Engineer: The target is a DUF982 domain-containing protein from the Rhizobium/Agrobacterium group: MSQIIPVLFHGRWHPPVNLVEKTRVRQITGPAEAVRYMRENFTVTNPACSRAISICCAALRLEADHETAKMFFLAAYESEIQVRKSH

The starting design is a 90-residue minibinder: MKKLLKTKGKLTDEQIDELFFKALKGEDPEEILEIMIKKVDPKSFFGLFAILSLIVKLYPNNSKKQKKYFKKVEKISPEAVKIFKKQFMQ

In silico complex, binder last:
Amino acid sequence: MSQIIPVLFHGRWHPPVNLVEKTRVRQITGPAEAVRYMRENFTVTNPACSRAISICCAALRLEADHETAKMFFLAAYESEIQVRKSH
Amino acid sequence: MKKLLKTKGKLTDEQIDELFFKALKGEDPEEILEIMIKKVDPKSFFGLFAILSLIVKLYPNNSKKQKKYFKKVEKISPEAVKIFKKQFMQ
Repeated sequence: MSQIIPVLFHGRWHPPVNLVEKTRVRQITGPAEAVRYMRENFTVTNPACSRAISICCAALRLEADHETAKMFFLAAYESEIQVRKSH
Repeated sequence: MKKLLKTKGKLTDEQIDELFFKALKGEDPEEILEIMIKKVDPKSFFGLFAILSLIVKLYPNNSKKQKKYFKKVEKISPEAVKIFKKQFMQ
């Protein structure tokens, strides 16, 4: 009997990342959603954003640790918020 | 590693990235952690989150040593520790 490899269970973060948006908290539940969120909402020329997208994509290919991808996304988010406040 | 202790100034985000992945590969991870804590830019969320992530990975079931290092990082940036605990350690 072969053991099922739980690859799809690595597609979600526990706990998810909670982002504060105006009046609501937005949950980002994994690297796929994070890539979509960054492409739609971030300044793509920001190096922190580019690093986070690359690592999240690698995590989806099982080439990077999903918790590492979560950390890169959180850092990109905090960087983006600071840039917006400065401008 | 000893060369980084002798350099002046704070680690850049690129240096943090390099050190973080070396530690994840098992290259003297406790020494790297201590260098990162000593040299991190207190305004770099990337650096601070990389350190906190490494602490959790190195000491996942050792609350005493994990708490010790978290306190060290909290002295540098209470905000980063607060955000990290909220997002990673609910």

Where do they meet?

Analyst: Mainly along the target helix bearing Thr68, Lys70, Met71, Phe72, Leu74, Ala75 and Glu78. Binder helices 2, 4 and 6 cover it with mostly hydrophobic side chains, while polar contacts reach target Asp65 and Asn18. All structures and binding effects here are computed, not measured.

Engineer: What does F45L+F88W do?

Analyst: It is predicted to bind worse than the start. Binder Phe45, in helix 4, originally rests against target Glu78, and binder Phe88, in helix 6, against target Lys70, Met71 and Leu74. The candidate has no reliable pose, so the effects of shrinking one side chain and enlarging the other remain unresolved.

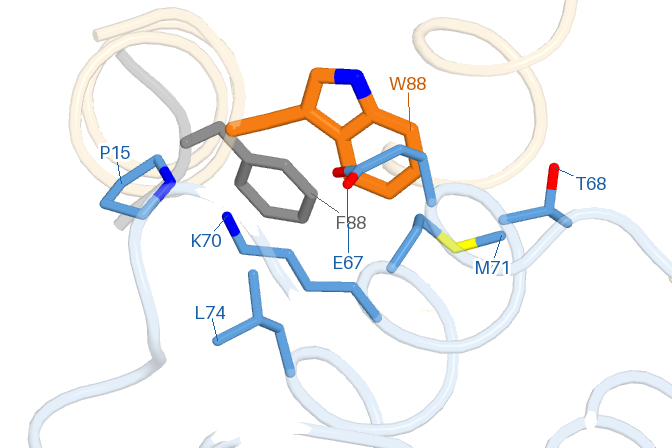
F88W is shown with the old side chain gray, the new one orange and target residues, including Lys70, Met71 and Leu74, blue. In every panel, a dashed line is a polar contact in that particular model; the discussion ignores those that don't recur across predictions.

Engineer: And L24V+F46G+A50T?

Analyst: That is predicted to be deleterious. Binder Leu24 and Ala50 only graze the target, whereas Phe46, in helix 4, covers target Met71, Phe72 and Ala75. Glycine removes that cover and may loosen the helix, but the new placement is uncertain and no substitution is isolated.

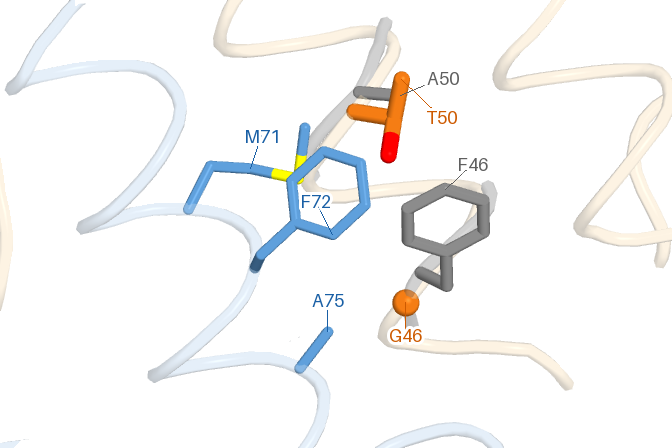
F46G and A50T are overlaid on the earlier pose beside target Met71, Phe72 and Ala75.

Engineer: How about F46I+K57G?

Analyst: It is predicted to bind worse, with no dependable pose. Besides replacing the ring at binder position 46, it removes Lys57, which forms a salt bridge from helix 4 to target Asp65. Either loss could matter.

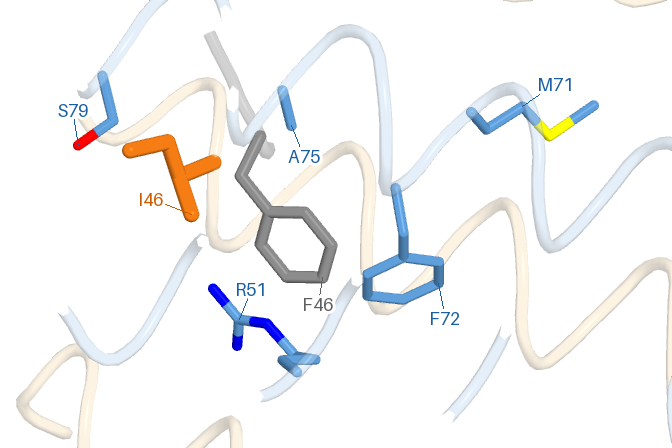
F46I appears with target Arg51, Met71, Phe72 and Ala75.

Engineer: What about D17Y?

Analyst: It is predicted to be beneficial and replaces the start as the incumbent, the design that subsequent candidates build on and are judged against. Binder Asp17, in helix 2, hardly reaches target Arg51 and Phe72, while tyrosine packs against both. Its broad ring probably suits the flat surfaces of those side chains.

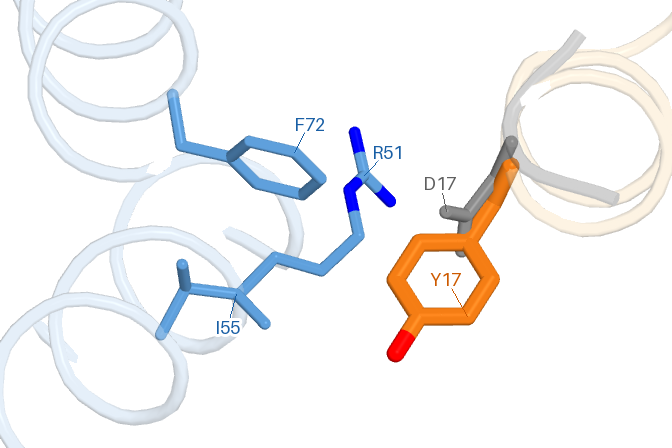
D17Y is drawn beside target Arg51, Ile55 and Phe72.

Engineer: How does K57H fare?

Analyst: It is predicted to bind much worse. The candidate cannot be placed reliably, but histidine is shorter than lysine and mostly uncharged at neutral pH, so it probably cannot maintain the salt bridge to target Asp65.

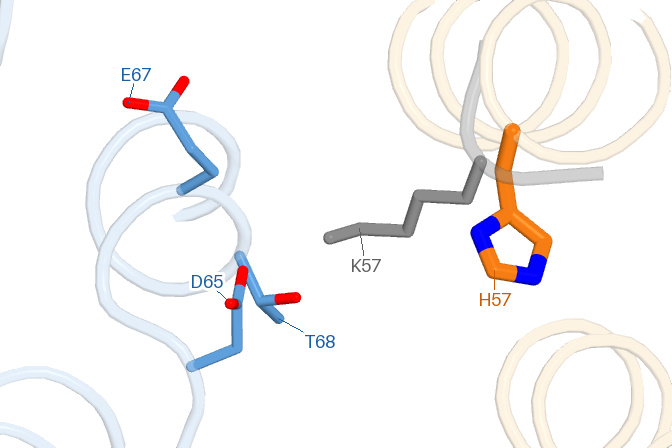
K57H is shown near target Asp65, Glu67 and Thr68.

Engineer: And F49Y?

Analyst: That is predicted to be strongly deleterious. Binder Phe49, in helix 4, nestles among target Met71, Leu74, Ala75 and Glu78. No trustworthy pose emerges with tyrosine, whose hydroxyl may lack room or a hydrogen-bond partner there.

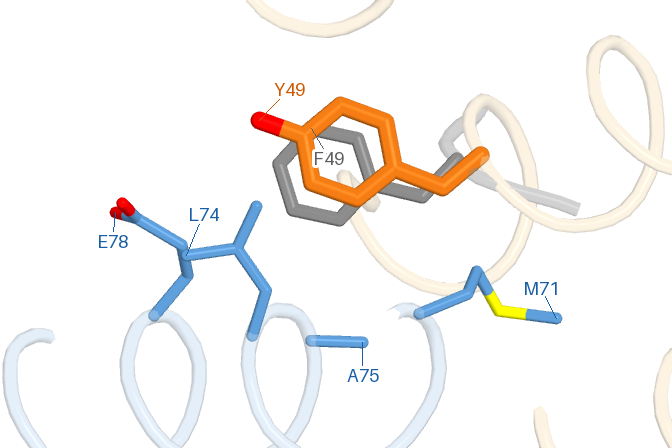
F49Y appears among target Met71, Leu74, Ala75 and Glu78.

Engineer: What about F49I?

Analyst: It too is predicted to bind much worse, and its contacts are uncertain. Isoleucine is still hydrophobic, which suggests that this patch needs the reach and flat shape of phenylalanine.

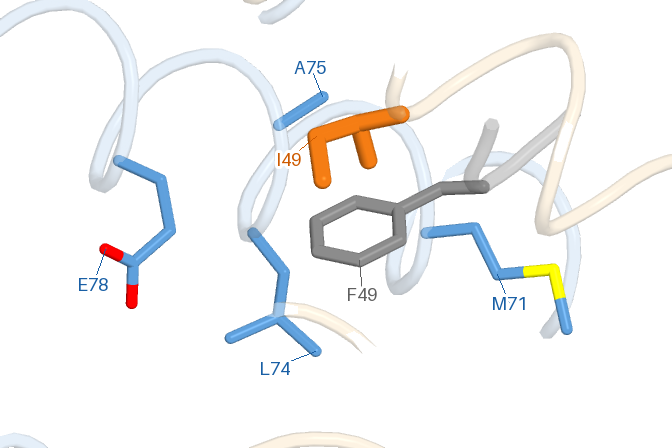
F49I is drawn with target Met71, Leu74, Ala75 and Glu78.

Engineer: What happens with F21P+F45A+Q87D?

Analyst: The combination is predicted to be strongly deleterious. In the incumbent, binder Phe21 touches target Thr68 and Phe72, and binder Phe45 touches target Glu78 and Gln82. Binder Gln87, in helix 6, lies against target Val17 and Leu74 and hydrogen-bonds to Asn18 and Lys70. Proline may distort helix 2, alanine offers little surface, and aspartate is short and charged, but without a credible pose these remain possibilities.

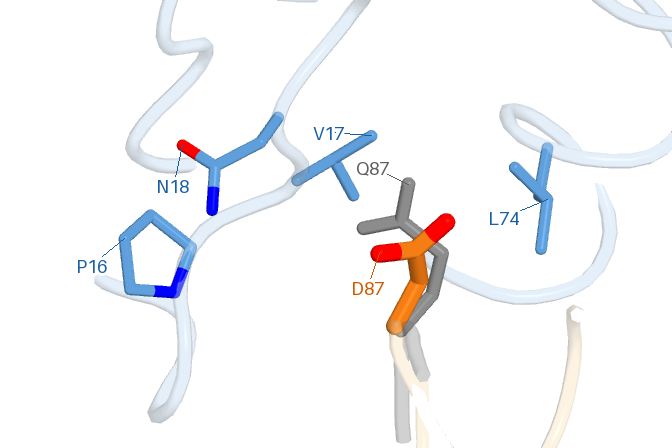
Q87D is overlaid on the earlier pose near target Val17, Asn18 and Leu74.

Engineer: And I83A?

Analyst: It is predicted to bind much worse. Binder Ile83, in helix 6, leans on target Leu74. Alanine may leave a gap, although its placement is unclear and that contact alone hardly explains so large an effect.

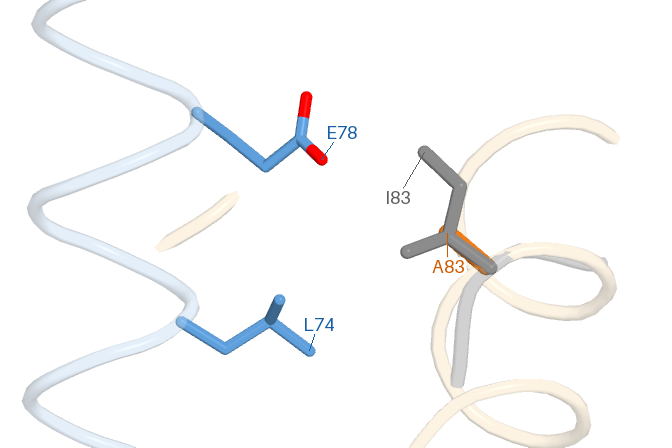
I83A is overlaid on the earlier pose beside target Leu74 and Glu78.

Engineer: How does F20Y+F21Y+F46V fare?

Analyst: It is predicted to bind better, so these substitutions join D17Y in the incumbent. In binder helix 2, Tyr20 keeps the packing against target Thr68 and Met71, adds Phe72 and hydrogen-bonds to Thr68. Binder Tyr21 retains only target Thr68, and binder Val46 only target Phe72.

Elsewhere, binder Phe45, Ala50 and Ser53 gain contact with target Ala75, Phe72 and Met71, respectively. Binder Ile83 loses target Leu74, and binder Gln87 loses target Val17 and its backbone bond to Lys70. The new hydrogen bond and a closer fit of helix 4 may outweigh those losses, but no single substitution can take the credit.

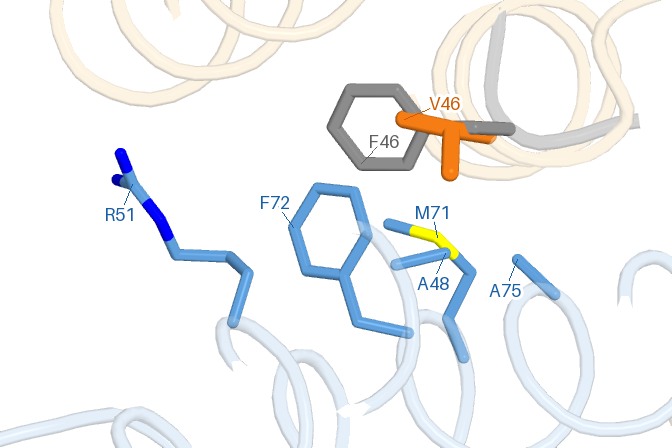
F46V is shown with target Arg51, Met71, Phe72 and Ala75.

Engineer: What does F45R+Q87I do?

Analyst: It is predicted to be strongly deleterious, leaving no reliable pose. Binder Phe45 spans target Ala75, Glu78 and Gln82 in the incumbent, and arginine may replace that packing poorly despite the nearby negative charge. At binder position 87, isoleucine lacks the amide that bonds to the backbone of target Asn18.

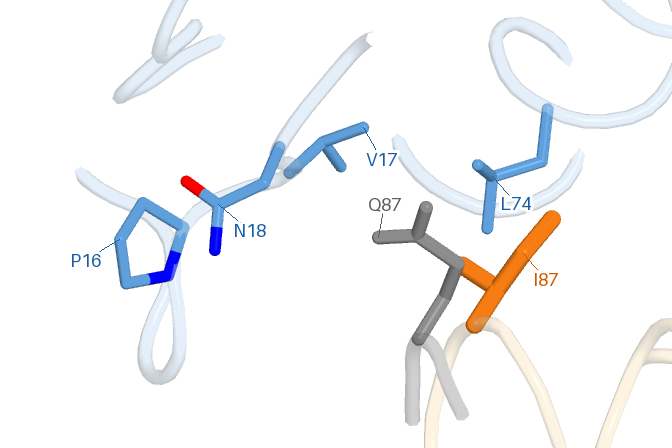
Q87I appears near target Pro16, Val17, Asn18 and Leu74.

Engineer: And S53Y+I83Y?

Analyst: This candidate is predicted to bind worse. Binder Tyr53 touches target Met71 as serine does, while binder Tyr83 keeps isoleucine's contact with target Glu78 and adds a hydrogen bond to Gln82. However, binder Lys57 loses its bridge to target Asp65, and binder Gln87 its bond to target Asn18. The added bulk may shift the binder away from those partners.

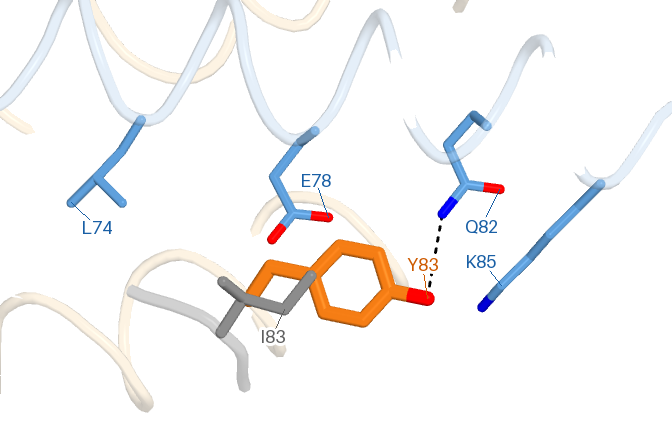
I83Y is drawn beside target Leu74, Glu78, Gln82 and Lys85.

Engineer: How about E14Q+Y17F+K57Q?

Analyst: It is predicted to bind much worse. In the incumbent, binder Glu14 and Lys57 form salt bridges with target Arg51 and Asp65, respectively, and neutral glutamine can make neither. Binder Tyr17, against target Arg51 and Phe72, also loses its hydroxyl. Lost charge pairing is a plausible cause, though the changes come together and the new pose is uncertain.

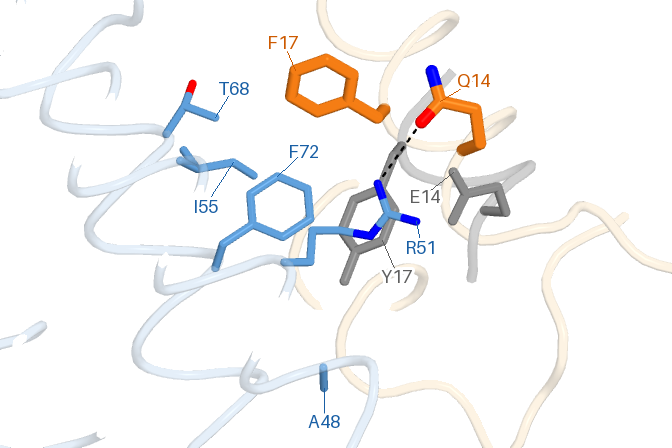
Y17F and E14Q are shown with target Arg51, Ile55 and Phe72.

Engineer: What about K57R+F88Y?

Analyst: The pair is predicted to be deleterious. Binder Arg57 preserves the bridge to target Asp65 and adds a hydrogen bond to Thr68. Binder Tyr88 keeps the old packing and bonds to the backbone of target Lys70 and Met71. Yet binder Tyr20 loses its bond to target Thr68, and binder Ala50 its contact with target Phe72. The new bonds may come at the expense of a better arrangement.

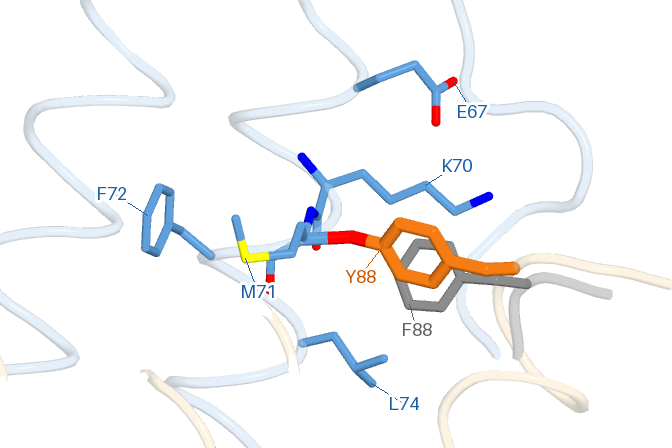
F88Y appears beside target Lys70, Met71 and Leu74.

Engineer: And Y21W+A50M+Q87Y?

Analyst: That is predicted to be strongly deleterious. All are enlargements at occupied spots: binder Tyr21 meets target Thr68, binder Ala50 meets target Phe72, and binder Gln87 meets target Asn18 and Leu74. Crowding is a reasonable guess, with no dependable pose to confirm it.

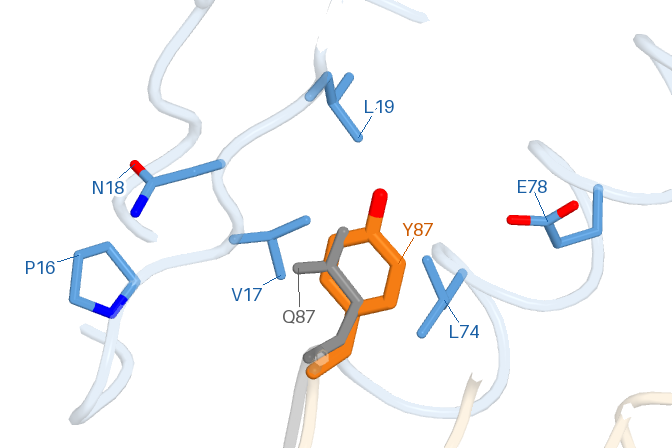
Q87Y is drawn near target Val17, Asn18, Leu19 and Leu74.

Engineer: How does F49L fare?

Analyst: It is predicted to bind much worse and cannot be placed with confidence. Like tyrosine and isoleucine, leucine apparently fails to reproduce the fit of binder Phe49 against target Met71, Leu74, Ala75 and Glu78.

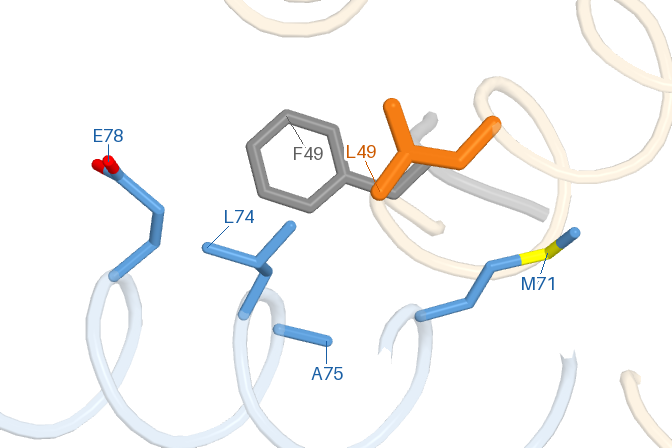
F49L is shown among target Met71, Leu74, Ala75 and Glu78.

Engineer: What does Y21F+F88M do?

Analyst: It is predicted to bind much better and becomes the incumbent. Restored to phenylalanine, binder position 21 keeps target Thr68, regains Phe72 and reaches Ile55. Binder Met88 covers target Lys70, Met71 and Leu74 just as phenylalanine does, and binder Ile83 recovers target Leu74. A nonpolar ring and a flexible methionine may let the helices settle more snugly, though their contributions cannot be separated.

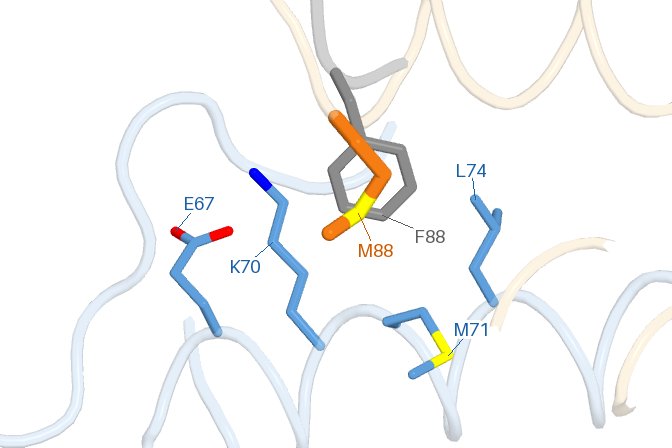
F88M appears with target Glu67, Lys70, Met71 and Leu74.

Engineer: Which candidate ranks highest overall?

Analyst: That one, carrying D17Y+F20Y+F46V+F88M relative to the start. It is predicted to bind much better than the start, with a confidently modelled interface: MKKLLKTKGKLTDEQIYELYFKALKGEDPEEILEIMIKKVDPKSFVGLFAILSLIVKLYPNNSKKQKKYFKKVEKISPEAVKIFKKQMMQ

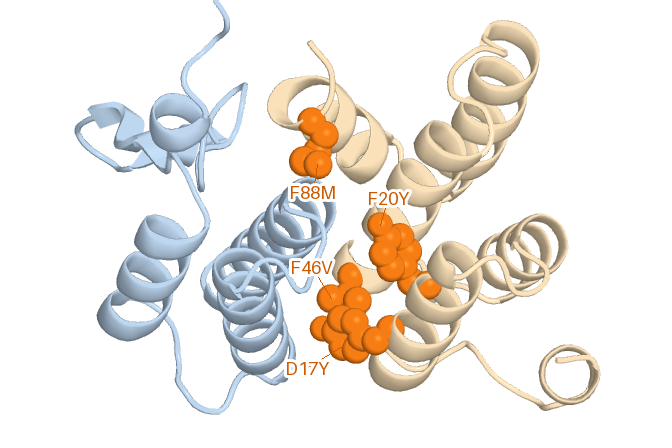
The whole complex shows the target in pale blue and the binder in pale orange, with side chains that differ from the start as orange spheres.

Engineer: So what does this target want from a binder?

Analyst: The predictions favor close hydrophobic packing around target Met71, Phe72 and Leu74. On the binder, single substitutions support phenylalanine at 49, tyrosine at 17, isoleucine at 83 and lysine at 57, opposite target Asp65. Less directly, combinations favor binder Tyr20, Phe21 and Phe45 as aromatic cover, compact Val46, Ala50 and Ser53, and flexible Met88, with Glu14 and Gln87 as polar anchors to target Arg51 and Asn18.

They disfavor swapping binder Phe49 for even similar residues, trimming Ile83, removing the charge at 57, and combinations that put glycine or proline in the contacting helices. Added bulk or hydrogen bonds also look unfavorable when established polar contacts pay the price.